# Substitutions in a minibinder against a RimJ/RimL acetyltransferase

The target is a protein N-acetyltransferase of the RimJ/RimL family, from Bacillota.

Target sequence: MIETERLLLRRIEKNDWKAIQKIWKDEAKSPYAQYDNIKELDDISVSKRIERWGQEANRDEHIFFAVCLNRDIIGYISANRCDNAYEIGYCFHSDYHGKGYAKESMLSVISYLQNIGVSRLIAGTAIKNIPSIKLLNSLGFVQVGSEQVSFYKDAYGNDIYFDGGIFELVFR

The binder is a helical miniprotein of 84 residues.

Starting sequence: MGDELEEEAREVAESLPPEKREKFLRIVRDFKRRAKKVANGTEREVRRVYRMYVDALGDLFDVIEEEAIKAMQKLFAEELRASR

Co-folded model of the target and the binder:
């Protein structure tokens, strides 16, 4: 449970699934939808996945924060442990873009993860996802590599690839 | 060894209703194909393949099928390890 100037961050619970579904349906309309992992957006599938996220609430292996403005979940931040690092993900509803909420919340999560004692954070985002790259740069991440990534297939069954940037924030 | 994954996948598929069976077999087939592609890949690439298909299993199965999910997750991890 983390308080910022305007936001409250708390671990995601199973009953958050409708709010997360709303965010994912919003993301599915964006030009960046092809760069996110495959997921089913029906009620049953989302409910099952968020229940599994809620089961991680008392552990630090997989951390899922709801980002709350007042009582509304406006986005989420994920942190998945990998050796002495966390891989960070985030998604915010488009109604709340451009207001500094993503940066405000991410700074608090970065501090939280640093206090756990890991040496660095990792984030991946498509090189064409300029808003995401700007956010990562503003948080102190630097691009350290790139990779070919595929989540979806085309109509002919061939894997669709995109250029994924690999970003890193090293703690001192 | 892929033999254990193939055997468990066949058994799980036989226990599923037809609409889940087709989706499940596609998940396993796609996993094996992508696992082969990352045999010489980075740890990051391997973790991505694992997470993709673990999540796909979780989206397909009901909570009462958790033992089957856990068995398949273990075999996915073993297949990725063996392919390297």
């Amino acid at each position: 449970m983390i308080e910022t100037e305007r936001l409250l961050l708390r671990r995601i619970e199973k009953n958050d699934w409708k709010a997360i579904q709303k965010i994912w349906k919003d993301e599915a309309k964006s030009p960046y939808a092809q760069y996110d992992n495959i997921k089913e957006l029906d009620d049953i599938s989302v409910s099952k996945r968020i229940e599994r996220w809620g089961q991680e609430a008392n552990r630090d292996e997989h951390i899922f924060f709801a980002v709350c403005l007042n009582r509304d979940i406006i986005g989420y931040i994920s942190a998945n442990r990998c050796d002495n690092a966390y891989e960070i993900g985030y998604c915010f509803h488009s109604d709340y873009h451009g207001k500094g909420y993503a940066k405000e919340s991410m700074l608090s999560v970065i501090s939280y993860l640093q206090n756990i004692g890991v040496s660095r954070l990792i984030a991946g985002t498509a090189i064409k996802n300029i808003p995401s790259i700007k956010l990562l740069n503003s948080l102190g991440f630097v691009q350290v590599g790139s990779e070919q990534v595929s989540f979806y297939k085309d109509a002919y069954g061939n894997d669709i690839y995109f250029d994924g940037g690999i970003f890193e924030l090293v703690f001192r | 060894m892929g033999d254990e994954l193939e055997e468990e996948a066949r058994e799980v598929a036989e226990s599923l209703p037809p609409e889940k069976r087709e989706k499940f077999l596609r998940i396993v087939r796609d996993f094996k194909r992508r696992a082969k592609k990352v045999a010489n890949g980075t740890e990051r690439e391997v973790r991505r393949v694992y997470r993709m298909y673990v999540d796909a299993l979780g989206d397909l199965f009901d909570v009462i099928e958790e033992e089957a999910i856990k068995a398949m997750q273990k075999l996915f991890a073993e297949e990725l390890r063996a392919s390297r």

The site on the target includes a largely basic helix carrying K48, R49 and R52, strands bearing E87, E147 and V149, and a loop running through S150, F151, K153 and D159. The binder presents its second and third helices and the loop that follows them. All structures here, and all judgments of whether binding rises, falls or holds, come from computation rather than measurement. Each round modifies the working design, the best one so far.

## Round 1: R34L, D59E, L60F

These substitutions are expected to lower affinity sharply, and the variant has no reliably placed complex. Binder R34 hydrogen-bonds to the side chain and backbone of target S150 and pairs with target D159, none of which a leucine side chain can do. Binder D59 pairs with target R49, and the binder backbone at L60 bonds to target K48. Losing the arginine is a plausible cause, but it is not isolated.

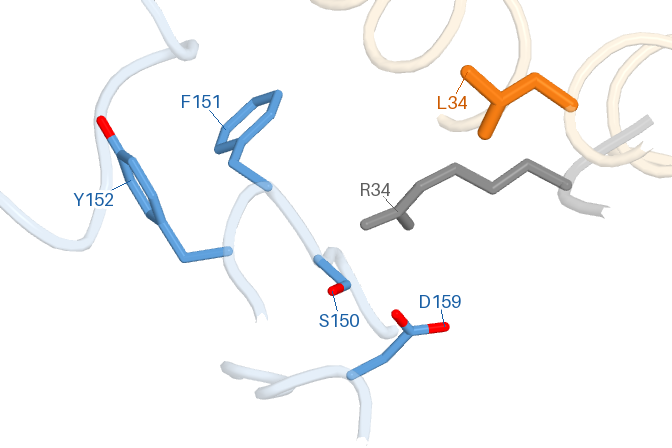
R34L overlaid on the earlier pose near target S150, F151 and D159, with the old side chain gray, the new one orange and target residues blue. Dashes in these pictures mark polar contacts in a single prediction; the discussion ignores those that don't recur across predictions.

## Round 2: E4G, K37E, R51Q

With these in place, predicted binding falls steeply and the docking becomes uncertain. Binder E4 makes no steady contact, and binder R51 only grazes target H62. K37E is the likeliest culprit, since it replaces a salt bridge partner of target D159 with a like charge.

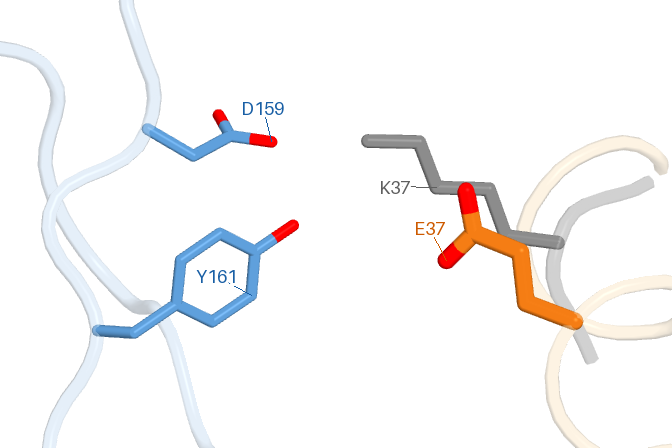
K37E with target D159 and Y161.

## Round 3: D30H, R34H, R48K

Relative to the working design, this is predicted to be a far poorer binder, with no dependable pose. Mostly neutral histidines are unlikely to sustain the salt bridges from binder D30 to target K153 and from binder R34 to target D159. Binder R48 pairs with target E147 and lies against V149 and F151; lysine keeps the charge but lacks the flat guanidinium. Any of the three could contribute.

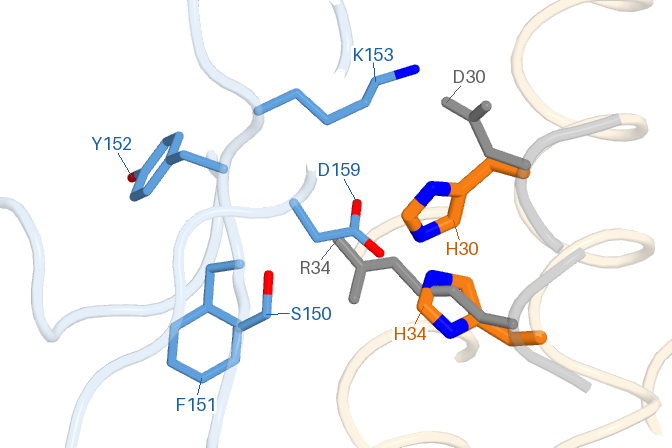
R34H and D30H overlaid on the earlier pose near target S150, K153 and D159.

## Round 4: R34L, G58K, F61R

Predicted affinity is greatly diminished, and the binder finds no convincing position. The polar contacts of binder R34 are again forfeited. Binder G58 and F61 bond through their backbones to target R52 and K48, respectively, so the new side chains may also bring positive charge to an already basic surface.

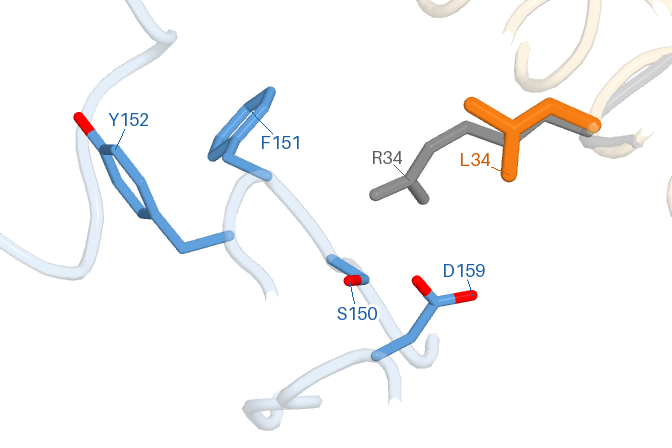
R34L overlaid on the earlier pose near target S150, F151 and D159.

## Round 5: R34N, K37F, V63N

Following these substitutions, the binder is expected to bind much less tightly, and its placement is unresolved. Two of the binder's positive partners for target D159 disappear together, and asparagine is probably too short to reproduce the bonds from R34 to target S150. Binder V63 only brushes target E51, making it a less likely cause.

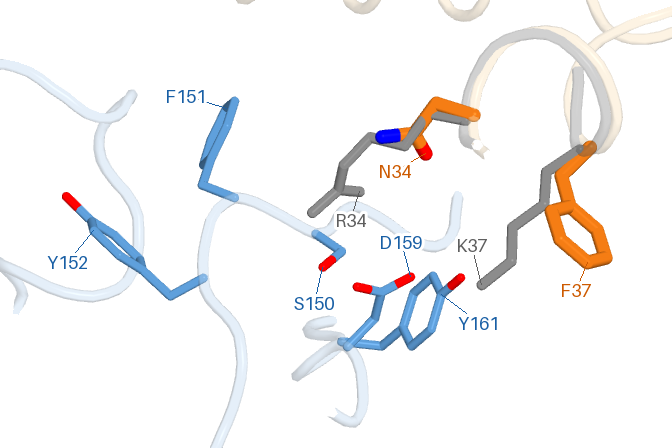
R34N and K37F overlaid on the earlier pose near target S150, D159 and Y161.

## Round 6: D30K

The predicted outcome is a large loss, with no trustworthy pose. This substitution stands alone, so the effect belongs to binder position 30. Its aspartate forms a salt bridge with target K153, and lysine presumably turns that attraction into repulsion, adding to the like charge of nearby binder R33.

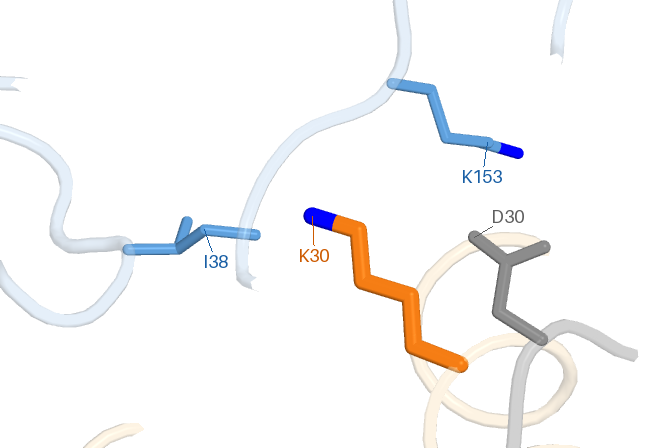
D30K overlaid on the earlier pose near target I38 and K153.

## Round 7: R26E, D30E, D55N

This set is expected to raise affinity, and it becomes the working design. Binder E30 keeps the salt bridge to target K153, although it also comes near the like charge of target D159. Binder N55 rests against target R49 as the aspartate did, and binder position 26 makes no steady contact either way. The contacts do not explain the gain, but they suggest that either acid can serve at position 30.

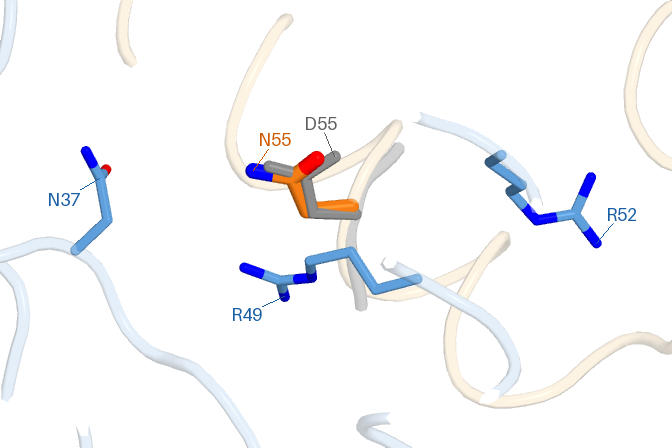
D55N with target N37, R49 and R52.

## Round 8: R44H

With R44H in place, predicted binding drops a long way. Binder R44 forms salt bridges with target E87 and E147 and packs against I166. Histidine still touches and hydrogen-bonds to both glutamates, but the salt bridges and the I166 contact are gone. Elsewhere, binder D59 gains a salt bridge to target R52, while binder L60 loses its backbone bond to target K48. Hydrogen bonding alone seems insufficient for this acidic pair.

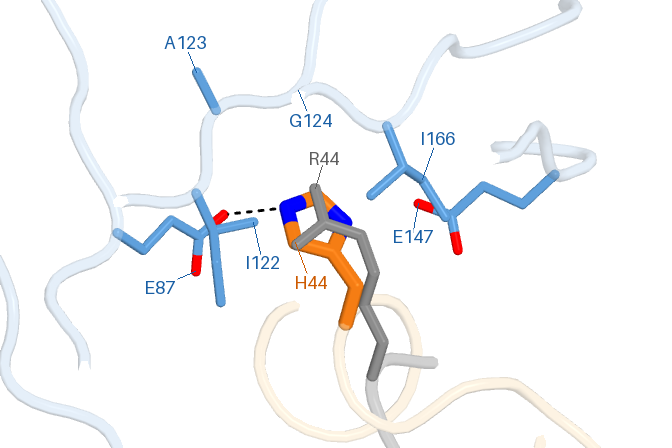
R44H with target E87, E147 and I166.

## Round 9: N55D, D62F, Q73K

Compared with the working design, this variant is modelled as a poorer binder. Binder F62 trades a salt bridge with target K48 for packing against it. Binder D55 only skims target N37, R49 and R52, and binder position 73 stays out of contact. The same shifts at binder D59 and L60 appear as in round 8. A looser fit along the basic helix may account for the loss, though no single substitution can be blamed.

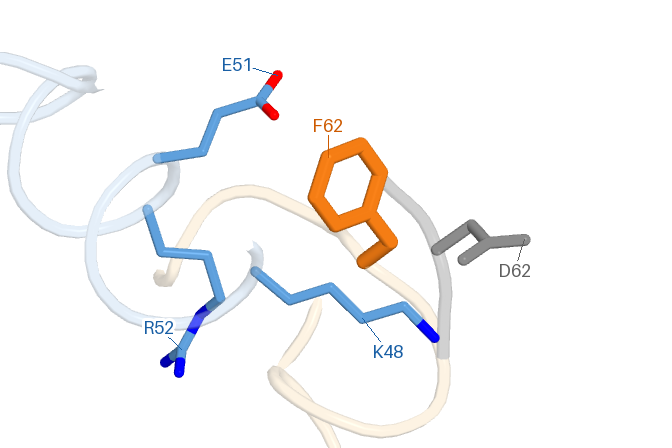
D62F with target K48, E51 and R52.

## Round 10: N55D, F61M, V63G

Predicted affinity improves, and all three substitutions are carried forward. This time binder D55 stays against target R49 and adds a backbone hydrogen bond to R52. Binder D59 gains packing with target S45 and a salt bridge to R52.

The other two positions give up contacts. Binder M61 lacks the backbone bond that F61 had by now formed with target R52, and only grazes K48; binder G63 no longer touches target E51. A more flexible end to helix 3 may let its acids settle against the target's arginines, but the credit cannot be divided.

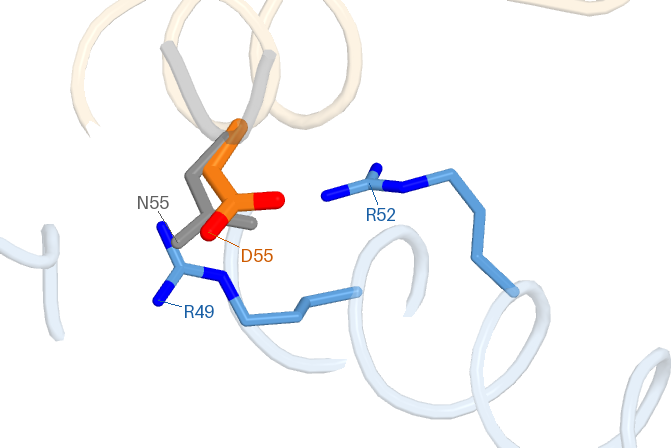
N55D with target R49 and R52.

## Round 11: R44L, R48I, G58D

After these substitutions, the binder is expected to hold the target far more weakly, and no credible complex emerges. Leucine and isoleucine could offer nonpolar surface to target I166, V149 and F151, but they leave target E87 and E147 without these two positive partners. G58D also adds a side chain where the binder backbone bonds to target R52. Lost charge pairing is the likely explanation, consistent with R44H.

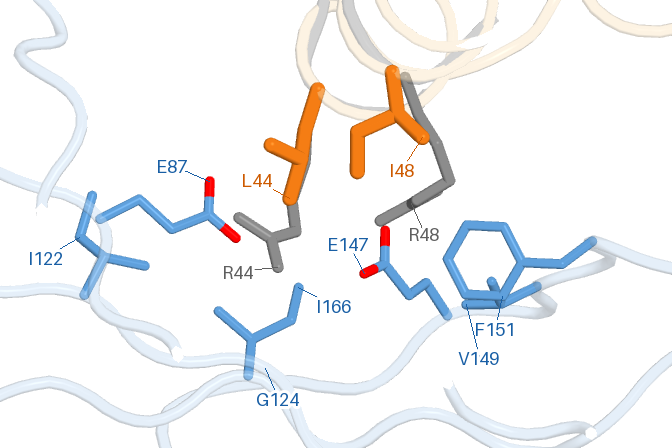
R44L and R48I overlaid on the earlier pose near target E87, E147, F151 and I166.

## Round 12: D62F

The computed outcome is an improvement, and F62 joins the working design. By this stage binder D62 makes only glancing contact with target K48. Phenylalanine packs against target K48, E51, R52 and Q55, whose long side chains offer aliphatic surface, and its backbone bonds to K48. Binder L60 loses its own bond to that lysine, and binder K20 no longer sits near its like charge.

In round 9, the same substitution cost a salt bridge and packed only against target K48. Here there is little to give up, and the neighboring binder M61 and G63 may help the ring seat more fully.

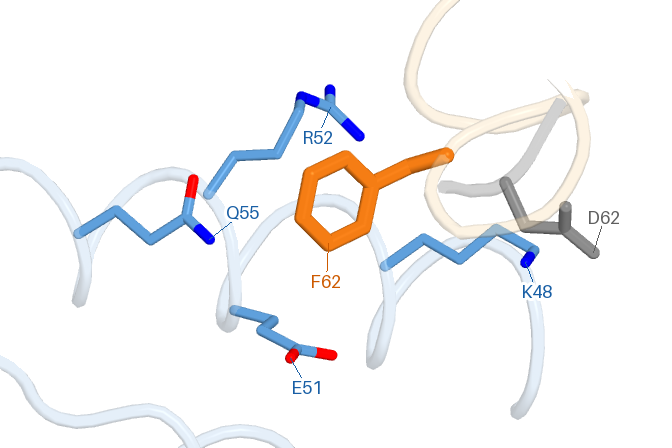
D62F with target K48, E51, R52 and Q55.

## Round 13: G2S, A77P, S83L

These substitutions are expected to reduce affinity greatly, although none of the positions contacts the target steadily. Binder F62 loses its backbone bond to target K48, and binder E43 comes near the like charge of target D83. Proline could disrupt helix 4 and disturb the interface from a distance, but that remains an inference.

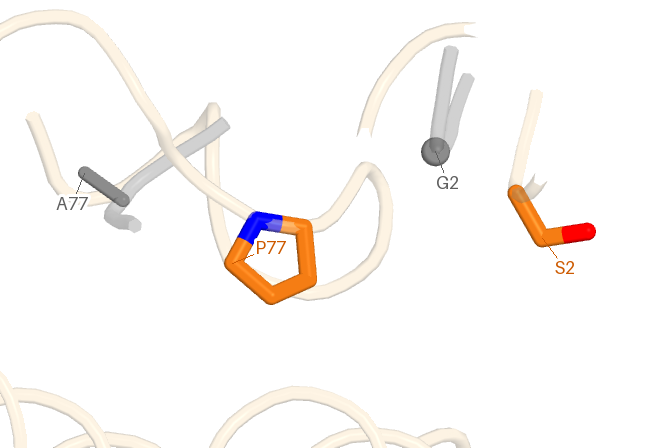
G2S and A77P, with no target residue close enough to be drawn.

## Round 14: G2S, E4R, E6D

With these in place, predicted binding stays about level, and the working design is unchanged. All three lie in binder helix 1, without steady target contact before or after. The tolerance of G2S here makes it an unlikely cause of the loss in round 13.

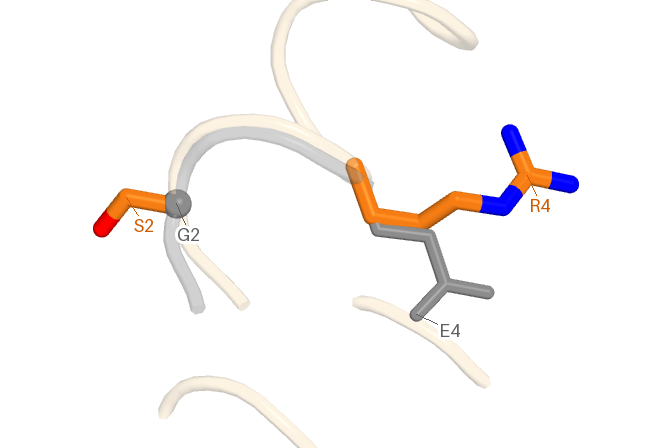
G2S and E4R, with no target residue close enough to be drawn.

## Round 15: Q73K

Relative to the working design, Q73K gives a roughly equivalent predicted binder and is not kept. Neither side chain reaches the target from binder helix 4, which suggests that this substitution contributed little to the loss in round 9.

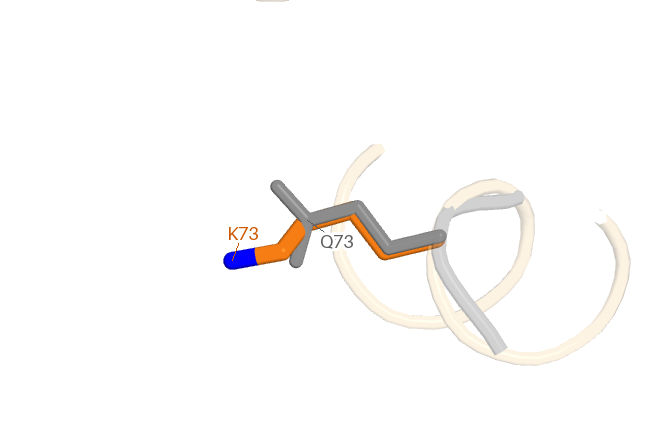
Q73K, with no target residue close enough to be drawn.

## Round 16: R34Y, R47L, D55Q

Predicted affinity is much diminished, and the binding mode is uncertain. Binder R34 by now also bonds to the backbone of target F151, and tyrosine can supply neither its charge nor its array of hydrogen-bond donors. R47L removes a salt bridge partner of target E87 that also packs against C82. D55Q alters the binder residue lying against target R49. Their effects cannot be separated.

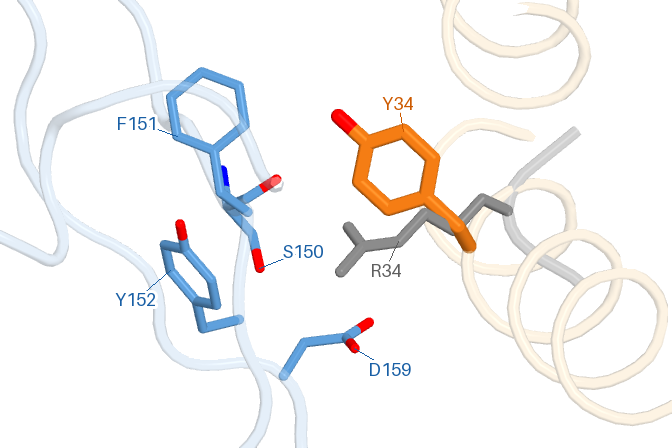
R34Y overlaid on the earlier pose near target S150, F151 and D159.

## What this target wants from a binder

The best design is the one from round 12, carrying R26E, D30E, F61M, D62F and V63G, with position 55 back at aspartate. It is predicted to bind far better than the start, through a confidently modelled interface.

Final sequence: MGDELEEEAREVAESLPPEKREKFLEIVREFKRRAKKVANGTEREVRRVYRMYVDALGDLMFGIEEEAIKAMQKLFAEELRASR

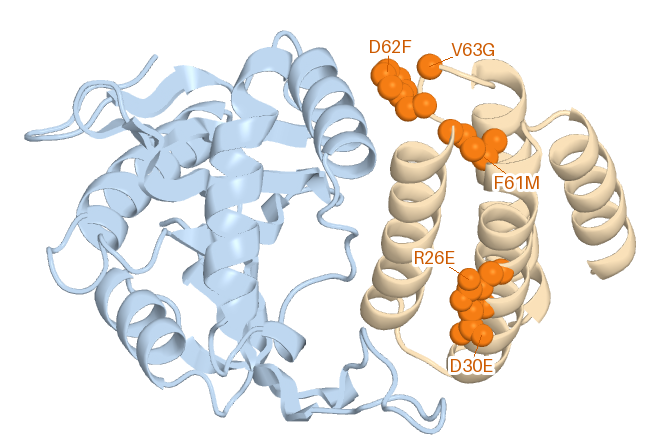
The final complex, with the target pale blue, the binder pale orange and side chains that differ from the start as orange spheres.

The predictions favor matching charge patch by patch. On helix 2, binder position 30 needs an acid for target K153, while binder R33, R34 and K37 gather around target D159. Every variant lacking R34, which also bonds to the target's S150 and F151, fares much worse, though always with other substitutions present. Binder K23 adds a salt bridge to target E40.

On helix 3, binder R44, R47 and R48 serve the target's E87 and E147, with the clearest evidence for arginine at 44. Binder R48 and M52 also cover target F151. Against the target's basic helix, the models favor acidic D59, aspartate or asparagine at 55, and glycine retained at 58. They also favor phenylalanine at binder position 62 when it is flanked by M61 and G63.

The predictions argue against positive charge at binder position 30, against neutral or acidic replacements for the basic residues facing the target's acids, and probably against proline within helix 4. Binder positions 2, 4, 6 and 73 tolerate the substitutions in rounds 14 and 15 but show no predicted gain.